The target is the protein component of ribonuclease P, the enzyme that trims the 5′ leader from precursor tRNAs, here from Verrucomicrobiota.

Target sequence: MNAAPPKRLRLGRPSRLQQSRDFARVRQQGERLVLGCLIANWNKLPEGAAPKLGVVTSKKIGGAVQRNRARRLLRESFRLHQHEFVQPVEIILVARNSIAGKDFAGVEKDFLTALHRAKLLKN

The binder is a 66-residue miniprotein that starts as: EKSDIEEVFEIDLEIVGEDMEEAAKALLKAKSPKKKLEAIESMILQFKVLAKNGTKLIKELEKEAQ

This is the structural model for those sequences.
């Protein structure tokens, strides 16, 4: 068997909230936390549900390059830690203006701090 | 010196504004009742988001004014 680690350990992409309506529903019905360079809006999902992720940026962050970078940093933070959630969630991460001055380590730290404070992550 | 709550509301307002504009464009282009319904329902949900977040800002400003 050539069960190379990349093929067997290749996790599927996280579910993303791709529709504007789903984003609005989570923001309207869910919980919210503001910490560091991000805002998190989320609803907890039943056990067994597929997790969902949406990422949003403000034009005040900068141009398309800066906004795309912010999206990548937030998506990567989620991707690296999605196995650490205590239960499935649908979550929207919104980049605040301060994300422009942070590298990935700084964004990841804010992500982990926020989600731990929200009690969404395992110990 | 803008508070975190004011910054968050401004971001929310930008998002709602963009999503509302997209829903309005979809409504104007819709050729079926089903697509019109989807656009209008999206617009209504955007208003609900703004009302929820605006109410939170009002409560925080009232505390600061006391």
């Amino acid at each position: 068997m050539n069960a190379a680690p990349p093929k067997r350990l290749r996790l599927g992409r996280p579910s993303r909230l791709q529709q504007s309506r789903d984003f609005a529903r989570v923001r309207q019905q869910g919980e919210r936390l503001v910490l560091g360079c991000l805002i998190a809006n989320w609803n907890k999902l039943p056990e067994g549900a597929a997790p969902k992720l949406g990422v949003v940026t403000s034009k005040k962050i900068g141009g398309a390059v800066q906004r795309n970078r912010a999206r990548r940093l937030l998506r990567e933070s989620f991707r690296l830690h999605q196995h650490e959630f205590v239960q499935p969630v649908e979550i929207i991460l919104v980049a605040r203006n301060s994300i422009a001055g942070k590298d990935f380590a700084g964004v990841e730290k804010d992500f982990l701090t926020a989600l731990h404070r929200a009690k969404l992550l395992k110990n | 010196e803008k508070s975190d709550i004011e910054e968050v509301f401004e971001i929310d307002l930008e998002i709602v504004g963009e999503d509302m504009e997209e829903a309005a464009k979809a409504l104007l282009k819709a050729k079926s009742p089903k697509k019109k319904l989807e656009a209008i329902e999206s617009m209504i949900l955007q208003f609900k988001v703004l009302a929820k977040n605006g109410t939170k800002l009002i409560k925080e400003l009232e505390k600061e004014a006391q």

The site on the target spans a helical stretch from R16 to Q28, strand residues including R32, V34 and I39, and the regions around K59 and R96. The binder meets it with two helices. All structures and binding effects here are computed predictions, with no experimental measurement behind them.

Each mutant is built on and compared with the template, the best design up to that point. Mutations are always in the binder.

Q: What does D4E do to the starting design?

A: Predicted stability is essentially unchanged. D4, in the first helix, forms a salt bridge with target R96, whereas the longer E4 rests against target V34. Binder S42 also gains contact with target L17. The trade appears even, and the template keeps D4.

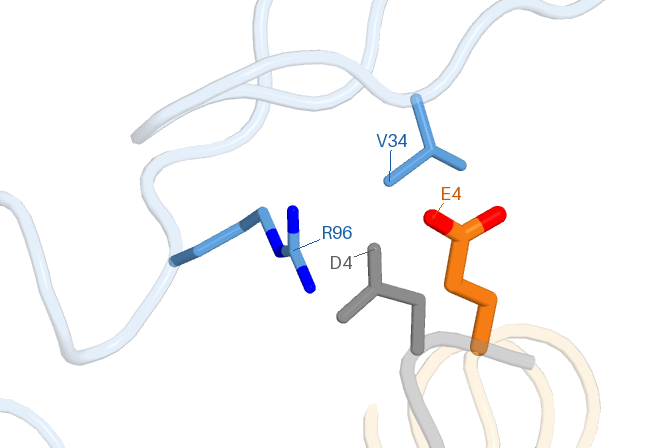
Binder D4E with target V34 and R96; in the close-ups, the old side chain is gray, the new one orange and target residues blue. Each close-up shows one of several predicted models, with close polar atoms joined by dashes; some don't hold up in repeat predictions, and the text doesn't count them.

Q: How does the same exchange fare at position 12, as D12E?

A: It is predicted to stabilize the complex, and this mutant becomes the template. The first-helix acid switches its salt bridge from target R32 to R27. Binder I11, S42 and K56 gain packing against target R96, L17 and R32, respectively, while binder D19 loses its hydrogen bond to S20. The benefit need not come from the new bridge: glutamate also suits a helix better than aspartate does.

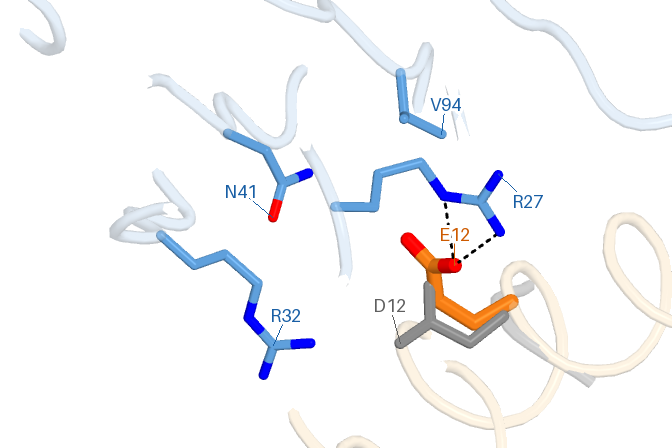
Binder D12E with target R27, R32, N41 and V94.

Q: What happens with K56R, in the second helix?

A: The prediction barely moves, so K56 stays. Either side chain lies against target R32, putting like charges close together. Binder E12 switches back from target R27 to R32, and binder E18 loses its salt bridge with K59, with no evident net cost.

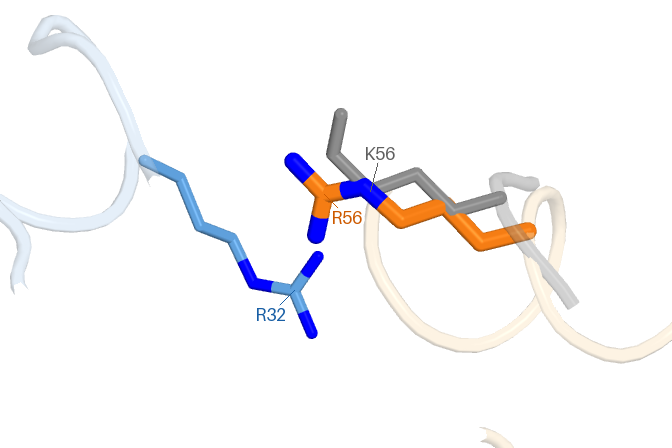
Binder K56R with target R32.

Q: What is the effect of S42N?

A: It is predicted neither to stabilize nor to destabilize the complex. Like serine, asparagine at this second-helix position sits against target L17 and R21, and its amide adds a hydrogen bond to target S20. That bond brings no clear advantage, and the template retains S42.

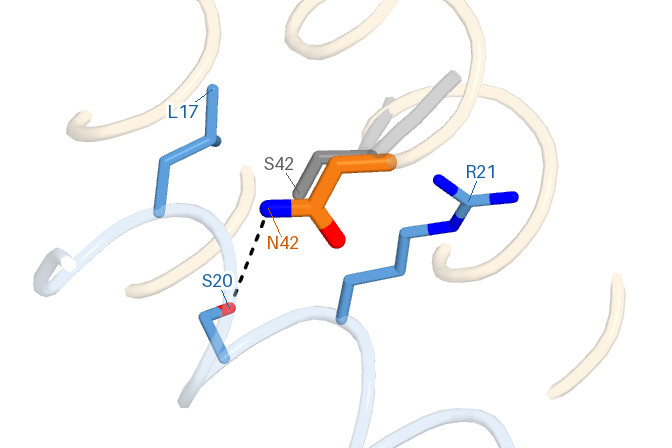
Binder S42N with target L17, S20 and R21.

Q: And V8T together with S42Y?

A: This pair is predicted to destabilize the complex strongly and is dropped. V8, in the first helix, covers target V34 and I39, but the more polar threonine keeps only I39. The bulky Y42 leaves target L17 and lies against S20 and R21. Binder I11 also loses contact with target R96. Poorer nonpolar packing is a plausible cause, though neither mutation can be blamed individually.

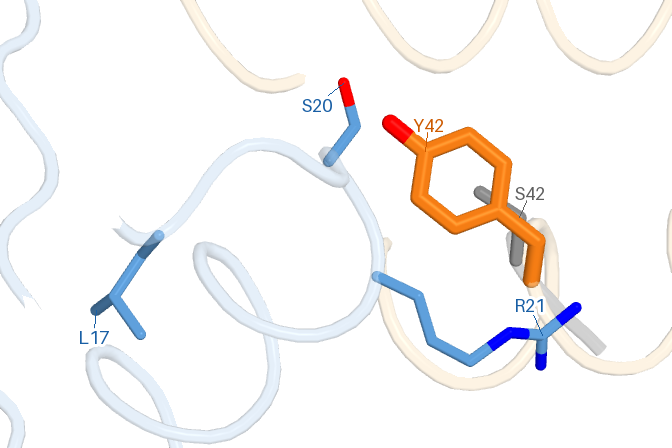
Binder S42Y with target L17, S20 and R21.

Q: What follows from E12A?

A: Modelled stability is about the same, and E12 remains. Alanine gives up the salt bridge and only grazes target R27, so that bridge seems dispensable. Alanine and glutamate both favor helices, which suggests that the earlier gain came from removing aspartate.

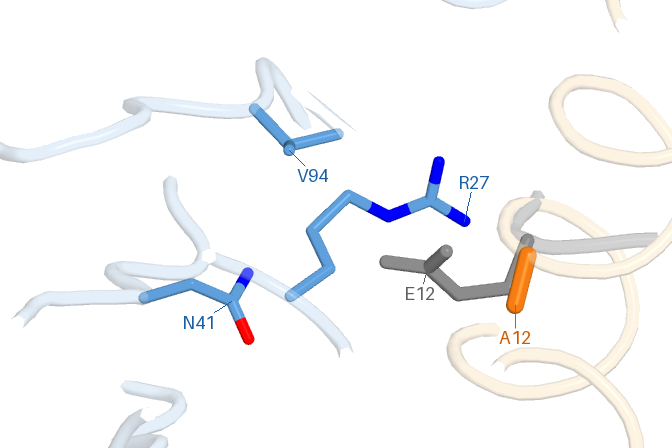
Binder E12A with target R27, N41 and V94.

Q: How does E38N compare with the template?

A: The two are predicted to be similarly stable. E38, in the second helix, has only a glancing contact with target L17, while N38 forms a hydrogen bond to target R21. The new bond may simply offset the loss of a negative charge near a basic surface. The mutation is not kept.

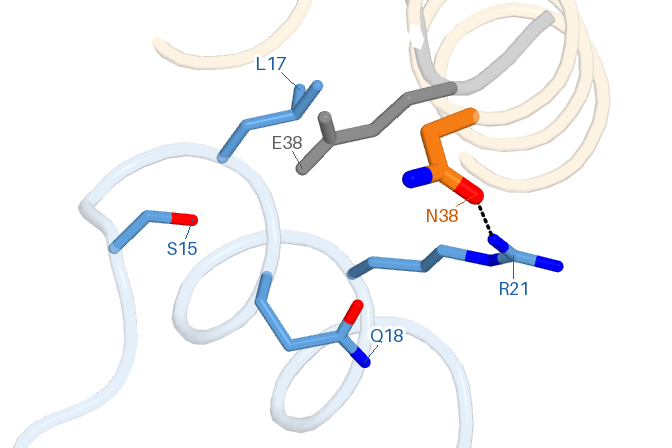
Binder E38N with target S15, L17, Q18 and R21.

Q: What about I5E, in the first helix?

A: The complex is predicted to be stabilized, and E5 joins E12 in the template. Isoleucine hardly reaches target R32, whereas glutamate forms a salt bridge with it. The likely benefit is that a little-used hydrophobic side chain gives way to an acidic partner for an arginine that also has binder K56 nearby.

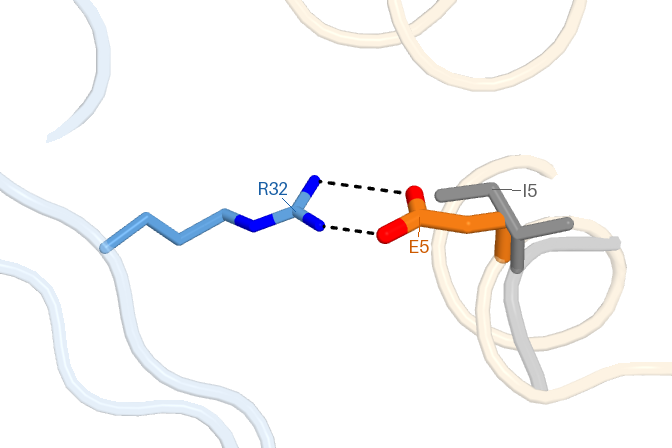
Binder I5E with target R32.

Q: Where does Q46R lead?

A: It is predicted to destabilize the complex, so Q46 stays. This second-helix glutamine only brushes target S20, A24 and R27. Arginine hydrogen-bonds to S20, including its backbone, and packs against A24, but binder D19 loses contact with S20 and binder E22 loses its salt bridge with R16. Those losses, and added positive charge facing a basic helix, may outweigh the new bonds.

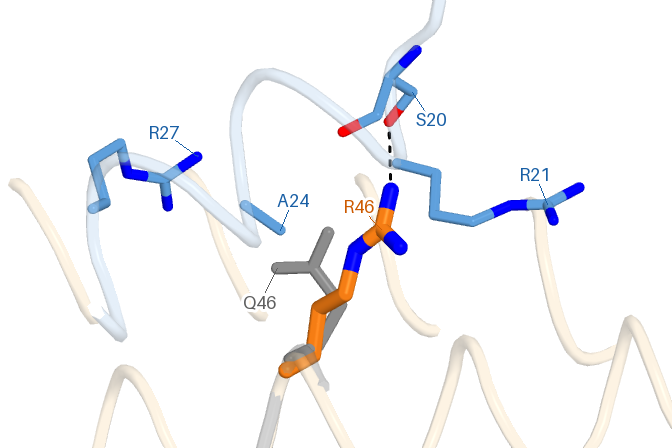
Binder Q46R with target S20, R21, A24 and R27.

Q: What comes of combining Q46M and K56R?

A: There is no appreciable change in predicted stability, and neither is adopted. M46 rests on target S20, to which binder D19 regains a hydrogen bond. R56 stays against target R32, while binder K52 loses its bond to the R27 backbone. Tolerance of a long, uncharged methionine hints that charge matters more than length at position 46.

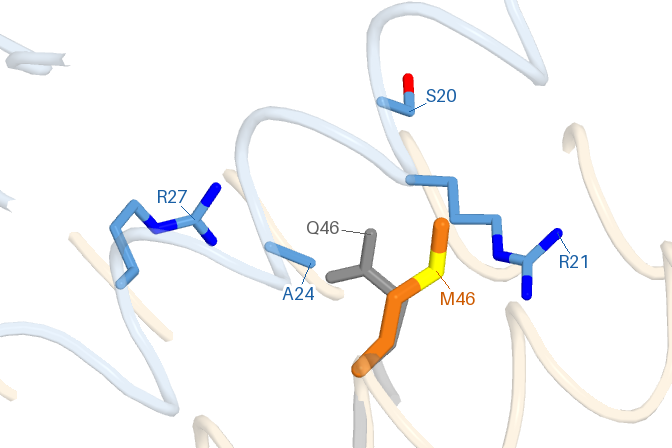
Binder Q46M with target S20, R21, A24 and R27.

Q: How do E10D and S42R fare together?

A: The model predicts that they destabilize the complex, and the template stands. Either acid at first-helix position 10 makes only marginal contact with target K60. R42 keeps target L17 but loses R21, and binder E22 comes away from target R16. Repulsion between R42 and the target's arginines is a reasonable guess, but the cost could also come from D10.

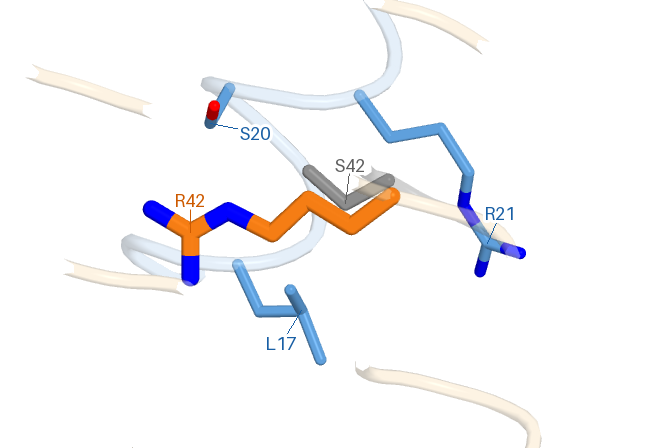
Binder S42R with target L17, S20 and R21.

Q: What is the outcome of V8E with E22W?

A: A large destabilization is predicted, and both are discarded. E8 keeps target V34, loses I39 and pairs with R32, which no longer bridges to binder E5. W22, also in the first helix, lies against target R16 but cannot keep glutamate's salt bridge. Both mutants with a polar residue at position 8 do badly, suggesting a need for nonpolar packing there, although each carries a second mutation.

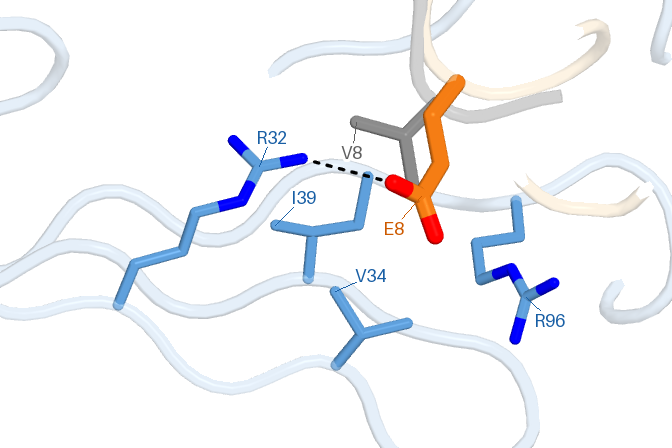
Binder V8E with target R32, V34, I39 and R96.

Q: What does K56R do on its own, now that E5 is present?

A: Again the predicted effect is negligible, and lysine is retained. Arginine preserves both the packing and the like-charge encounter with target R32. Binder K52 and N53 lose hydrogen bonds to the target's R27 backbone and R32, respectively, apparently at little cost.

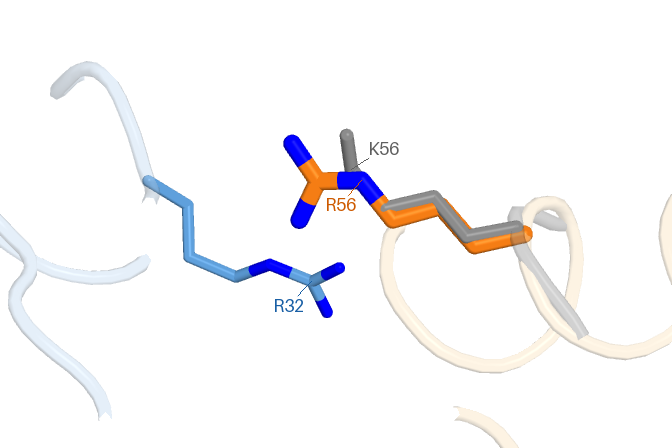
Binder K56R with target R32.

Q: And S42N on this template?

A: It leaves the modelled complex about as stable as before and is set aside. Asparagine keeps the contacts with target L17 and R21, this time without a hydrogen bond to S20, and binder E22 loses its bridge to target R16. On their own, these small polar residues seem interchangeable here.

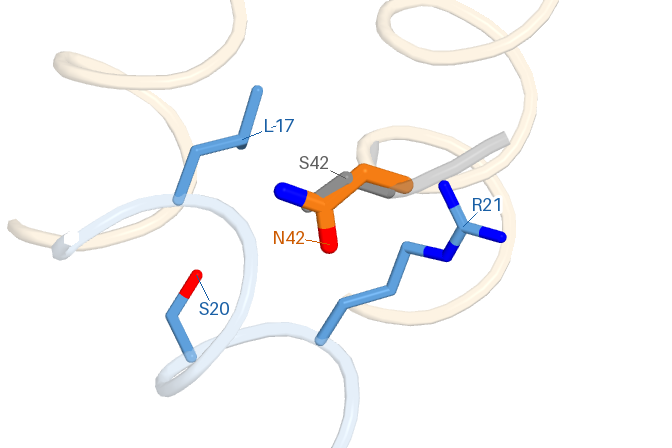
Binder S42N with target L17, S20 and R21.

Q: What results from A23V, in the first helix?

A: No real stabilization or destabilization is predicted, so A23 remains. Valine turns alanine's faint contact with target L17 into proper packing, while binder E18 loses its salt bridge with target K59. The two effects may cancel, or both may be small.

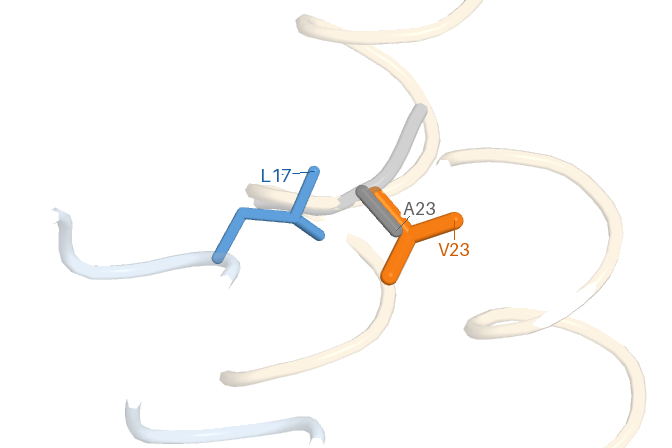
Binder A23V with target L17.

Q: How does the complex respond to L45R?

A: It is predicted to be destabilized, and leucine stays. L45, in the second helix, nestles among target R21, A24, R25 and Q28. Arginine keeps only R21 and R25 and brings its charge close to that of R25. Lost packing and repulsion probably both contribute: the nonpolar stems of these target arginines seem to suit a hydrophobic partner.

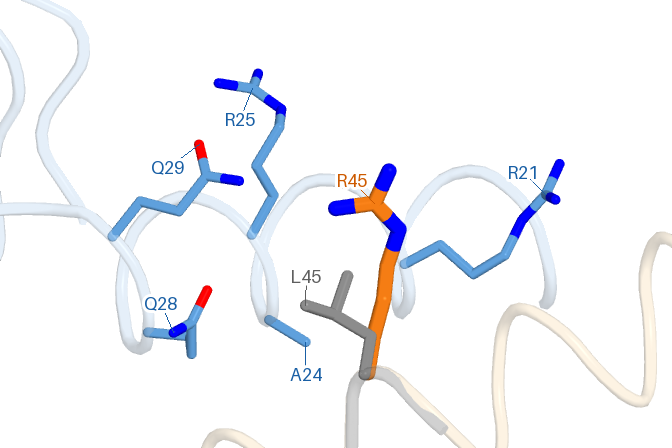
Binder L45R with target R21, A24, R25 and Q28.

Q: What happens when E7H accompanies A23Y?

A: Together they are predicted to destabilize the complex and are not carried forward. E7, in the first helix, packs against target R96, forms a salt bridge with it and hydrogen-bonds to the N97 backbone. Histidine only skims R96. Y23 packs on target L17 and hydrogen-bonds to S20 and the backbones of L17 and R21, but binder D19 and E22 lose their contacts with S20 and R16. Either the loss of E7 or crowding by tyrosine could be responsible.

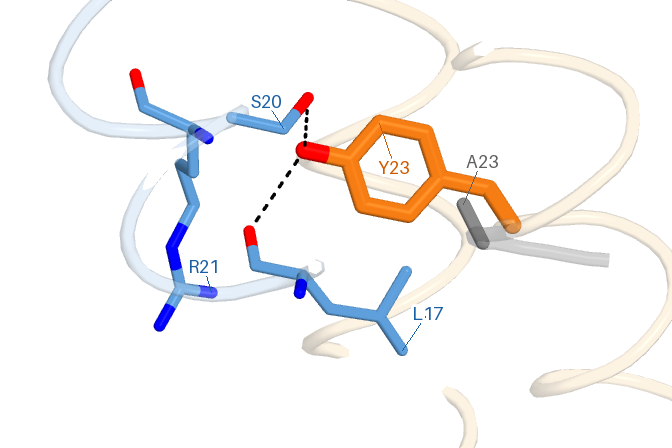
Binder A23Y with target L17, S20 and R21.

Q: What does E22D change?

A: Very little in predicted stability, so the template keeps E22. The shorter aspartate preserves both the packing and the salt bridge with target R16, which appears to accept either acid.

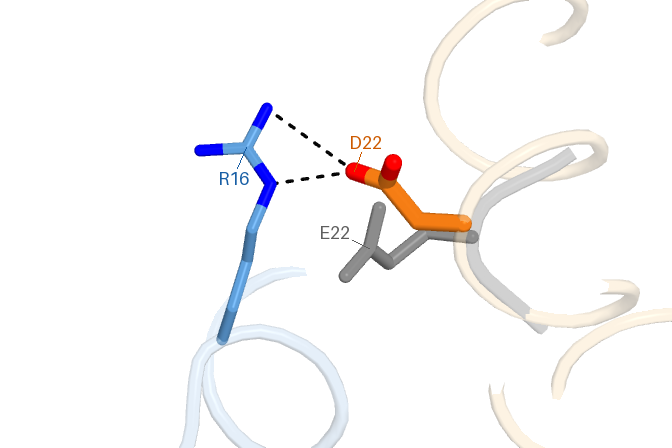
Binder E22D with target R16.

Q: What is the effect of E14D paired with S42N?

A: The pair is predicted to stabilize the complex and enters the template. In the first helix, D14 gives up glutamate's packing on target K59, keeps the contact with S58 and the bond to the K59 backbone, and adds a hydrogen bond to S58. N42 retains its packing and bonds to target S20 and the L17 backbone. Binder E7 and I15 also gain contacts with target N97 and S58, respectively. Since S42N alone is neutral, a closer fit of D14 at S58 may be the reason, but E14D is never tested alone and the two could cooperate.

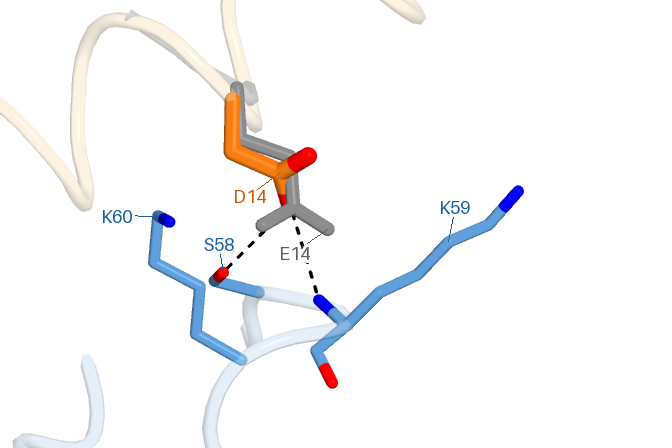
Binder E14D with target S58, K59 and K60.

The best design overall carries I5E, D12E, E14D and S42N. It is predicted to form a much more stable complex than the starting design, with a confidently modelled interface.

Final sequence: EKSDEEEVFEIELDIVGEDMEEAAKALLKAKSPKKKLEAIENMILQFKVLAKNGTKLIKELEKEAQ

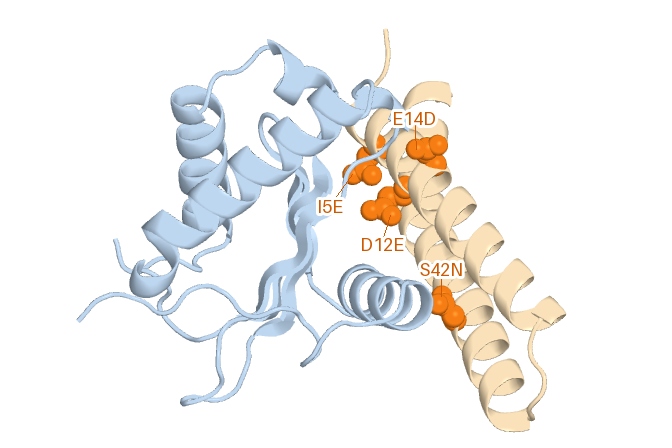
The whole final complex, with the target pale blue, the binder pale orange and side chains that differ from the start as orange spheres.

Against this basic target, the predictions favor an acidic first helix backed by nonpolar packing. Binder E5 pairs with target R32, D4 and E7 with R96, and E18 with K59. Position 12 does better with glutamate or alanine than with aspartate, while D14 by target S58 is favored in company with N42, a small polar residue against target L17, S20 and R21.

The nonpolar contacts to preserve are binder L45, against the target helix from R21 to Q28, and probably V8, over target V34 and I39. Binder V49 and K52 also hold the target around R27 and Q28, though neither is varied here.

The predictions argue against arginine at binder positions 45 and 46. With less certainty, because the evidence comes from double mutants, they also disfavor polar residues at 8, replacing E7, arginine or tyrosine at 42, and large aromatics at 22 or 23. An extra hydrogen bond alone is no guarantee of a predicted gain.